The target was the S23 ribosomal protein from Mesotoga, or one domain of it: MSFGFKNLEVWKVSKSFAKDVYELTSSFTSDEKFGLVAQLRRAAISVMSNIAEGAGRKHKKEFDHFLYLARGSLNEALAQLEISFEFGYLNRDQLDLIEKKAESINRMLWKLSKSLEKSEDR

The starting design was a 91-residue minibinder: GLREALLDLRRTARAAEEDDPEDRRRVRRAIREVIRAARAYRAENAGSRYRVKLANAIVAFMRRALRDVLAGYPVDTIPYFLKLIFRFLDL

This is the structural model for those sequences.
Amino acid sequence: MSFGFKNLEVWKVSKSFAKDVYELTSSFTSDEKFGLVAQLRRAAISVMSNIAEGAGRKHKKEFDHFLYLARGSLNEALAQLEISFEFGYLNRDQLDLIEKKAESINRMLWKLSKSLEKSEDR
Amino acid sequence: GLREALLDLRRTARAAEEDDPEDRRRVRRAIREVIRAARAYRAENAGSRYRVKLANAIVAFMRRALRDVLAGYPVDTIPYFLKLIFRFLDL
């Protein structure tokens, strides 16, 4: 299968990030007040989904918009991971490892977005 | 206080033009003010484990946001994680 987004390194790493989030949150105790597990998982999936959706678009401006949405979802996930650590659902080593992956995604999204700004697509 | 600093950061980030140096400076200043306010809030609420933990999360968060803005990353994603913070502050 030759879907173009699957060749993007940023999509591959974002898929791995989503898998890590699911694995980490599988041991969280439920907090019905905040719904933290569901929100984390949704945010992580949205990163990879927005990248894939953007990559299917004809116009680079549209692709860049979906990269913006992906960056928003990544920052939301990072916020929830930080709160999870502070409230004891993650230890320091778990947080450091998953944040390192998120930082790699952030750098790749920014680099890709910058490359799209240098070109016009009508 | 902390709520006011967070509201100011949200307004500033929403209004910012991404490639305007003055707007980016205003965002960085607003982030630093949130960090200062969160540390003061932590000190004022040292007897509350919940509020201390929340303040720590806000500081860590804002330090990352500041680093990203200084590196030239977009500021338009800042309002996303402020929404979460407001929910936890119950403000």

The site was a largely helical face of the target. Gly72, Ala79 and Ile83 lay along its middle, with Tyr68 and Trp110 toward one end, Phe34 and Phe87 toward the other, and several glutamates alongside. The binder covered it with helices 3 and 4 and their connecting loop. Structures and binding outcomes alike were computed, not measured. Each step was compared with the parent sequence, the best design up to that point.

The first step, L84V in helix 4, made the modelled interaction far stronger. Leucine had rested against the target's Ala79, Gln80 and Ile83, while valine kept the first two and exchanged Ile83 for Glu76. The binder's Ala57 and Phe61 also reached target Glu82, and its Thr77 gained a backbone hydrogen bond to target Asn75. The shorter side chain may have let both helices settle more closely. This variant became the parent sequence.

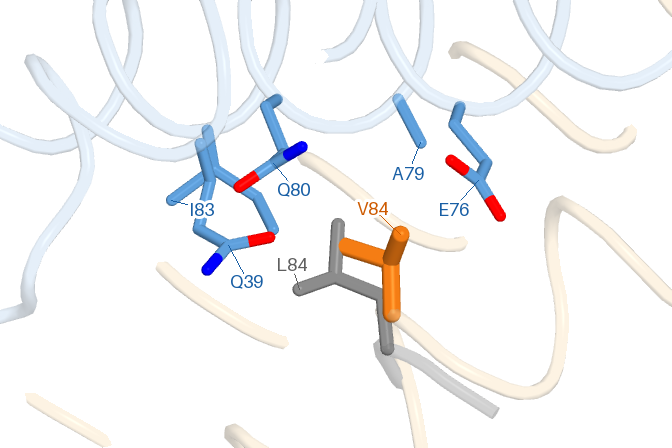
L84V near target Glu76, Ala79, Gln80 and Ile83, with the old side chain gray, the new one orange and target residues blue. Here and below, any dashes link polar atoms that lie close in one sampled model; only those that persist from model to model count as bonds in the text.

Together, Y80F, F81T and L91Q were predicted to improve binding and were kept. Without its hydroxyl, the ring at binder position 80 still lay against target Tyr68, Gly72 and Glu76. Its neighbor Thr81 only grazed target Asn75 and Ala79, and the terminal Gln91 largely gave up leucine's contact with target Phe34. These lighter contacts did not explain the gain, and no single substitution could be credited.

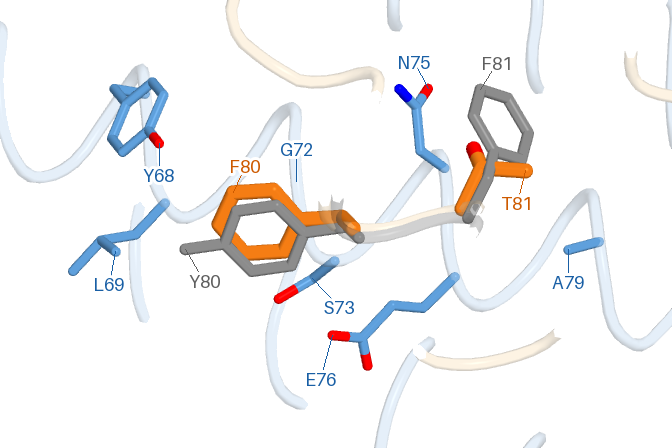
Y80F and F81T beside target Tyr68, Gly72, Asn75, Glu76 and Ala79.

P74L, in the connecting loop, scored below the parent sequence and was dropped. Proline had nestled against the target's Arg71 and Trp110, which leucine hardly reached, and binder Thr77 lost its backbone hydrogen bond to target Asn75. Proline restricts the backbone, so it probably held the loop in a shape suited to this surface.

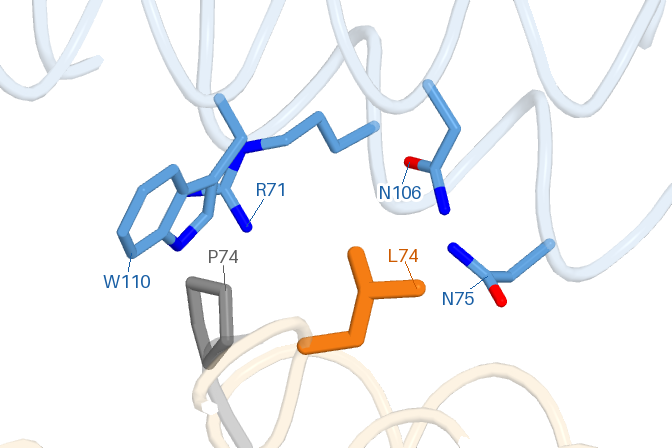
P74L beside target Arg71 and Trp110.

The calculation disfavored F80G, so phenylalanine stayed. Removing the ring ended this position's contacts with target Tyr68 and Gly72 and left only a trace of the one with Glu76. Binder Thr77 again lost its backbone hydrogen bond. Both the uncovered surface and glycine's tendency to loosen a helix could have contributed.

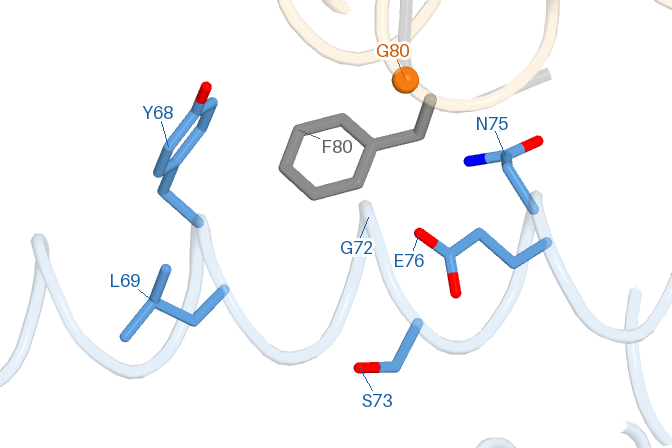
F80G opposite target Tyr68, Gly72 and Glu76.

Y50R, in helix 3, left predicted binding about the same and was not adopted. Tyrosine had touched the target's Phe34 and Phe87, whereas arginine kept only Phe87, and binder Phe88 lost target Leu36. These contacts at the end of the site appeared dispensable.

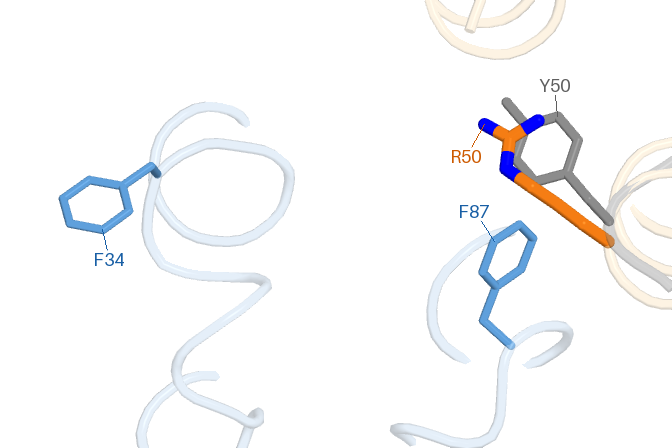
Y50R near target Phe34 and Phe87.

With R87P in helix 4, the design scored level with the parent sequence, which was retained. Arginine had donated a hydrogen bond to the backbone of target Phe34, while proline had no lasting partner. Binder Asp76 also lost a backbone hydrogen bond to target Tyr68. Proline usually disrupts a helix, but may have been tolerated so near the chain's end.

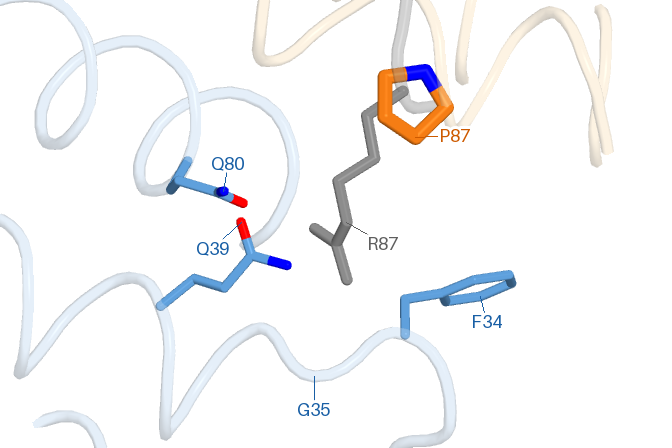
R87P near target Phe34, Gln39 and Gln80.

F61I, in helix 3, was computed to be favorable and was carried forward. Isoleucine met the same target residues as phenylalanine, Ala79, Glu82 and Ile83, and the backbone hydrogen bond from binder Asp76 to target Tyr68 disappeared. The contacts alone therefore offered no explanation. A compact, branched side chain may simply have fitted this nonpolar patch better than a broad ring.

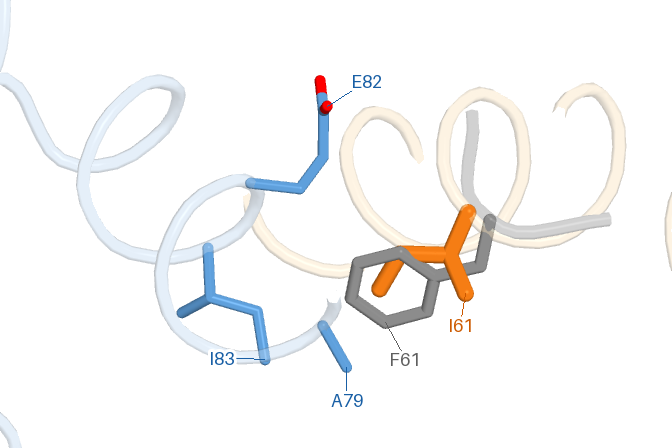
F61I facing target Ala79, Glu82 and Ile83.

The combination of N56Y, Y73M and I78T made little difference to the modelled interaction and was set aside. Tyr56 in helix 3 leaned on target Glu86 as asparagine had, and Met73 in the loop took over tyrosine's contacts with target Asn106, Arg107 and Trp110. Binder position 78 remained at the fringe of target Asn75. Each new side chain thus kept the old partners, consistent with the neutral result.

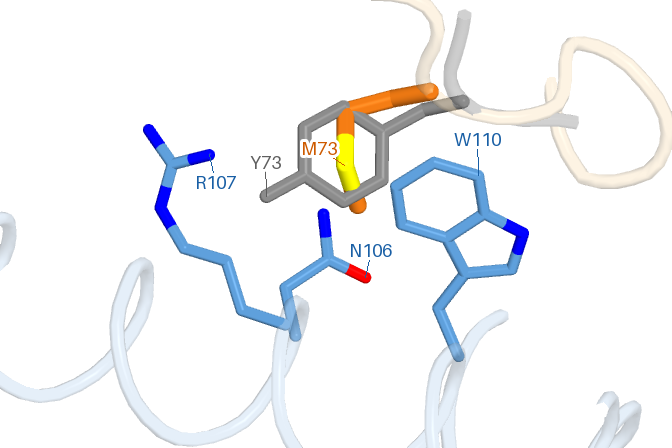
Y73M beside target Asn106, Arg107 and Trp110.

Next came Y50R, N56R and R87N, which together scored about the same as the parent sequence and did not replace it. Binder Arg56 added a salt bridge to target Glu86. However, position 50 lost target Phe34, and position 87 traded a hydrogen bond, by now to target Gln80, for a faint contact with Gln39. Gains and losses may have cancelled, or each may have been small.

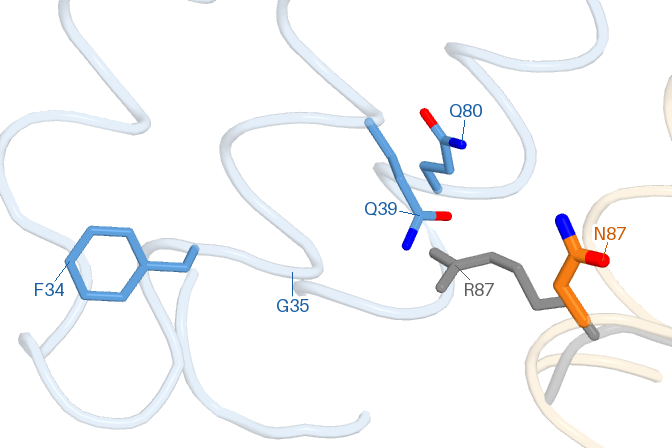
R87N near target Gln39 and Gln80.

R87D alone was neutral in the calculation and was not kept. Aspartate lost arginine's hydrogen bond to target Gln80 and only brushed Gln39, while binder Lys83 lost its salt bridge to target Glu76. Since even a charge reversal was tolerated, these polar links probably contributed little, as is common where water competes for the same groups.

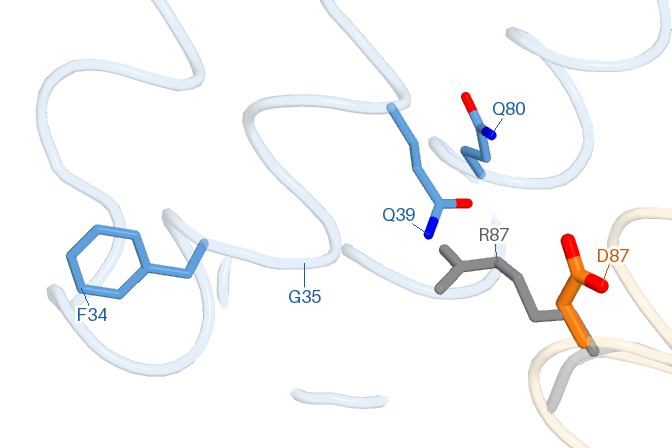
R87D near target Gln39 and Gln80.

Predicted binding held steady under E22D, K53R and T81A, so the parent sequence stood. Position 22, in helix 2, made no stable contact in either form. In helix 3, Arg53 kept lysine's contact with target Phe87 and added a hydrogen bond to the backbone of Glu86, while binder Ile61 lost target Ile83. Binder Ala81, like threonine, merely skimmed target Asn75 and Ala79, suggesting little need for a hydroxyl there.

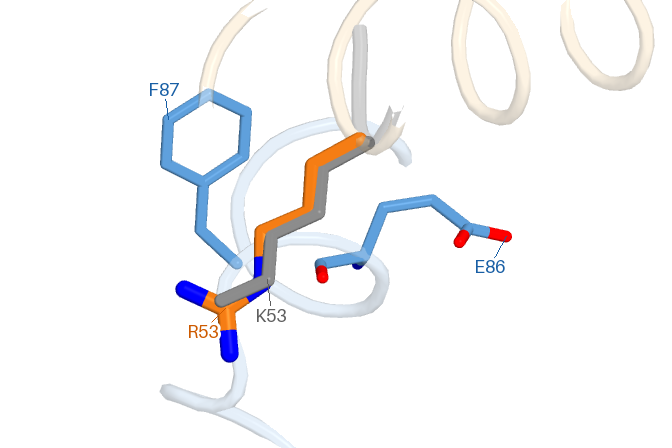
K53R beside target Glu86 and Phe87.

A step combining N56R, Y73M and T77S brought no clear computed change and was not carried forward. Binder Arg56 again paired with target Glu86, and Met73 preserved tyrosine's contacts. Thr77, early in helix 4, had sat against target Tyr68, Arg71 and Gly72 and hydrogen bonded to Asn75. Serine instead bonded to Arg71 and rested against Asn75, so a small hydroxyl side chain seemed able to fit in more than one way.

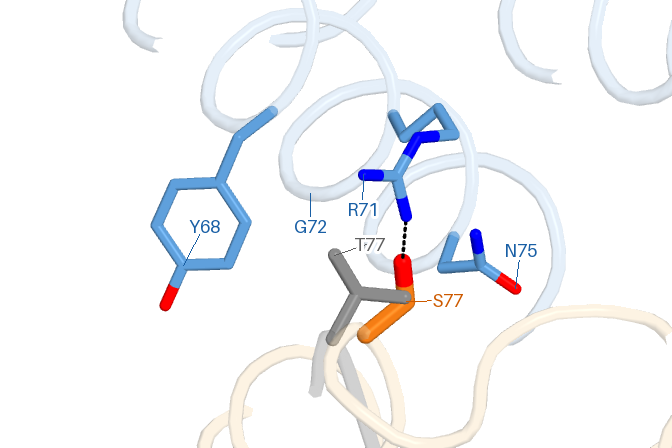
T77S among target Tyr68, Arg71, Gly72 and Asn75.

On its own, Y73M scored on a par with the parent sequence, and tyrosine remained. Methionine held on to target Asn106 and Trp110 but not Arg107. Its flexible, nonpolar chain apparently covered the tryptophan about as well as an aromatic ring did.

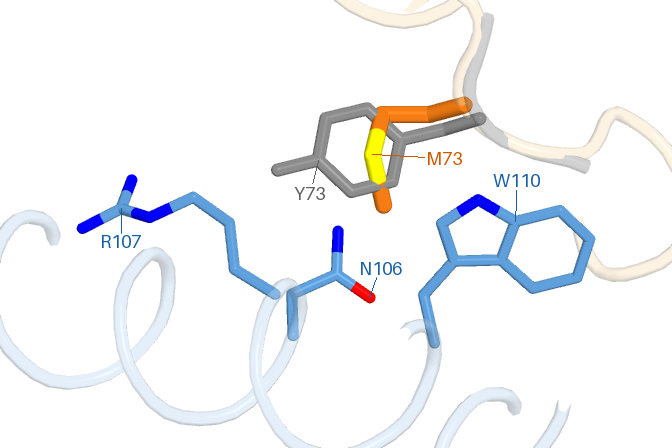
Y73M alongside target Asn106, Arg107 and Trp110.

The calculation was indifferent to R49K, N56R and D68N, all in helix 3, and none was adopted. Position 49 had no steady partner before or after, and position 68 stayed in marginal contact with target Asn106. The main difference was the salt bridge from binder Arg56 to target Glu86, which once more came without a predicted benefit, perhaps because pairing charges costs them some hydration.

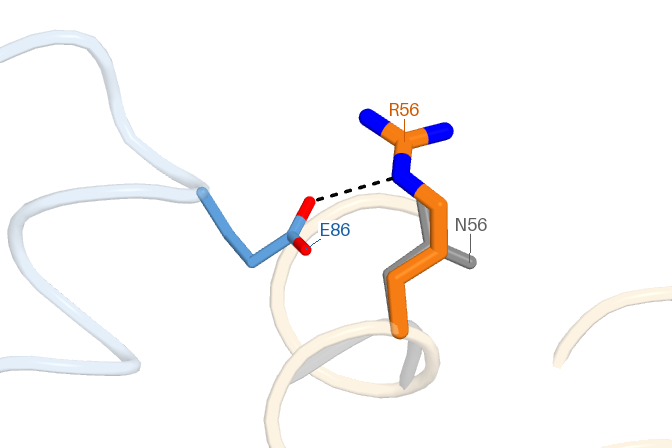
N56R beside target Glu86.

F80H left the modelled interaction about as strong as before, and the parent sequence was unchanged. Phenylalanine had covered target Tyr68, Gly72 and Glu76. Histidine still lay over Gly72 and Glu76 and formed hydrogen bonds to Tyr68 and Glu76. Set beside the glycine result, this suggested that having a flat ring mattered more than its polarity.

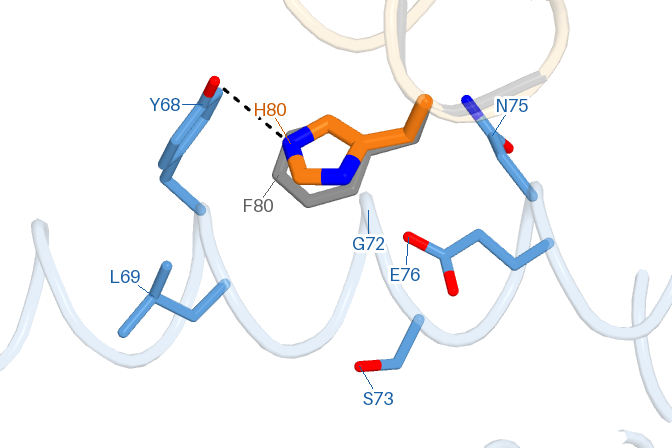
F80H opposite target Tyr68, Gly72 and Glu76.

A57N, in helix 3, was predicted to impair binding and was rejected. Asparagine touched target Ile83 and Glu86 as alanine had, but binder Ile61 lost its contact with Ile83. New hydrogen bonds from binder Lys53 and Asp76 did not make up the difference. A larger, polar side chain probably crowded a closely fitting, partly nonpolar spot.

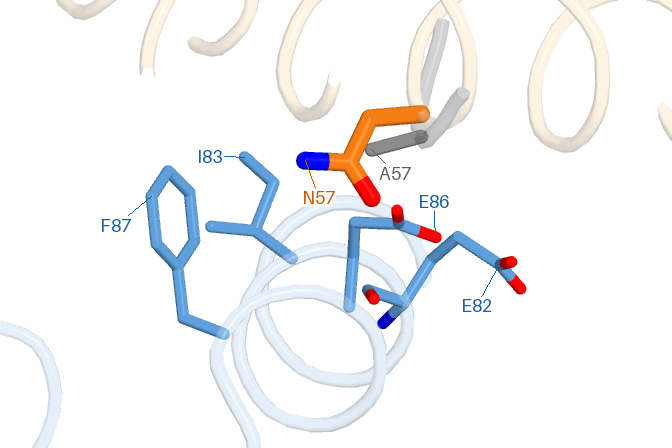
A57N facing target Ile83 and Glu86.

The best design overall carried F61I, Y80F, F81T, L84V and L91Q, and it scored far above the start, with a confidently predicted interface: GLREALLDLRRTARAAEEDDPEDRRRVRRAIREVIRAARAYRAENAGSRYRVKLANAIVAIMRRALRDVLAGYPVDTIPFTLKVIFRFLDQ

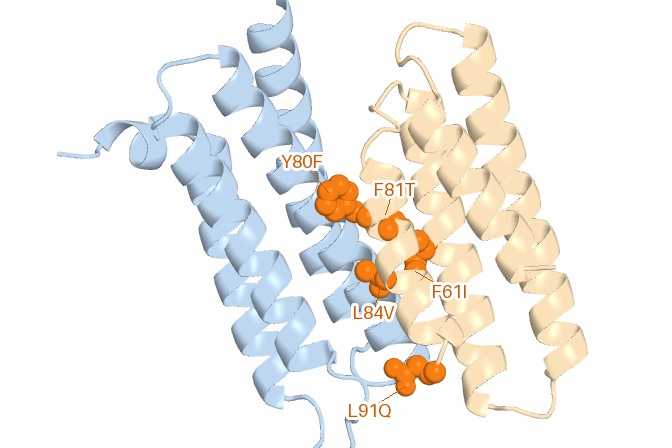
The final complex, with the target pale blue, the binder pale orange and side chains that differ from the start as orange spheres.

Overall, the predictions favored compact nonpolar side chains over the target's Ala79 and Ile83: valine at binder position 84, isoleucine at 61 and alanine at 57. They also favored a ring at 80, above target Gly72, and proline at 74, against target Arg71 and Trp110. Tyrosine or methionine served at binder position 73, and threonine at 77, where serine was tolerated in combination.

Around this core, binder Arg64 and Arg67 formed salt bridges with the target's Glu99 and Glu103 patch, and binder Phe88 met target Phe34, Leu36 and Ile83, though none of the three was varied. Binder positions 50, 53, 56 and 87 accepted substitutions without predicted gain. What the predictions advised against was extra bulk in the center, as with leucine at 84, phenylalanine at 61 or asparagine at 57, along with replacing the loop proline or stripping the ring from position 80.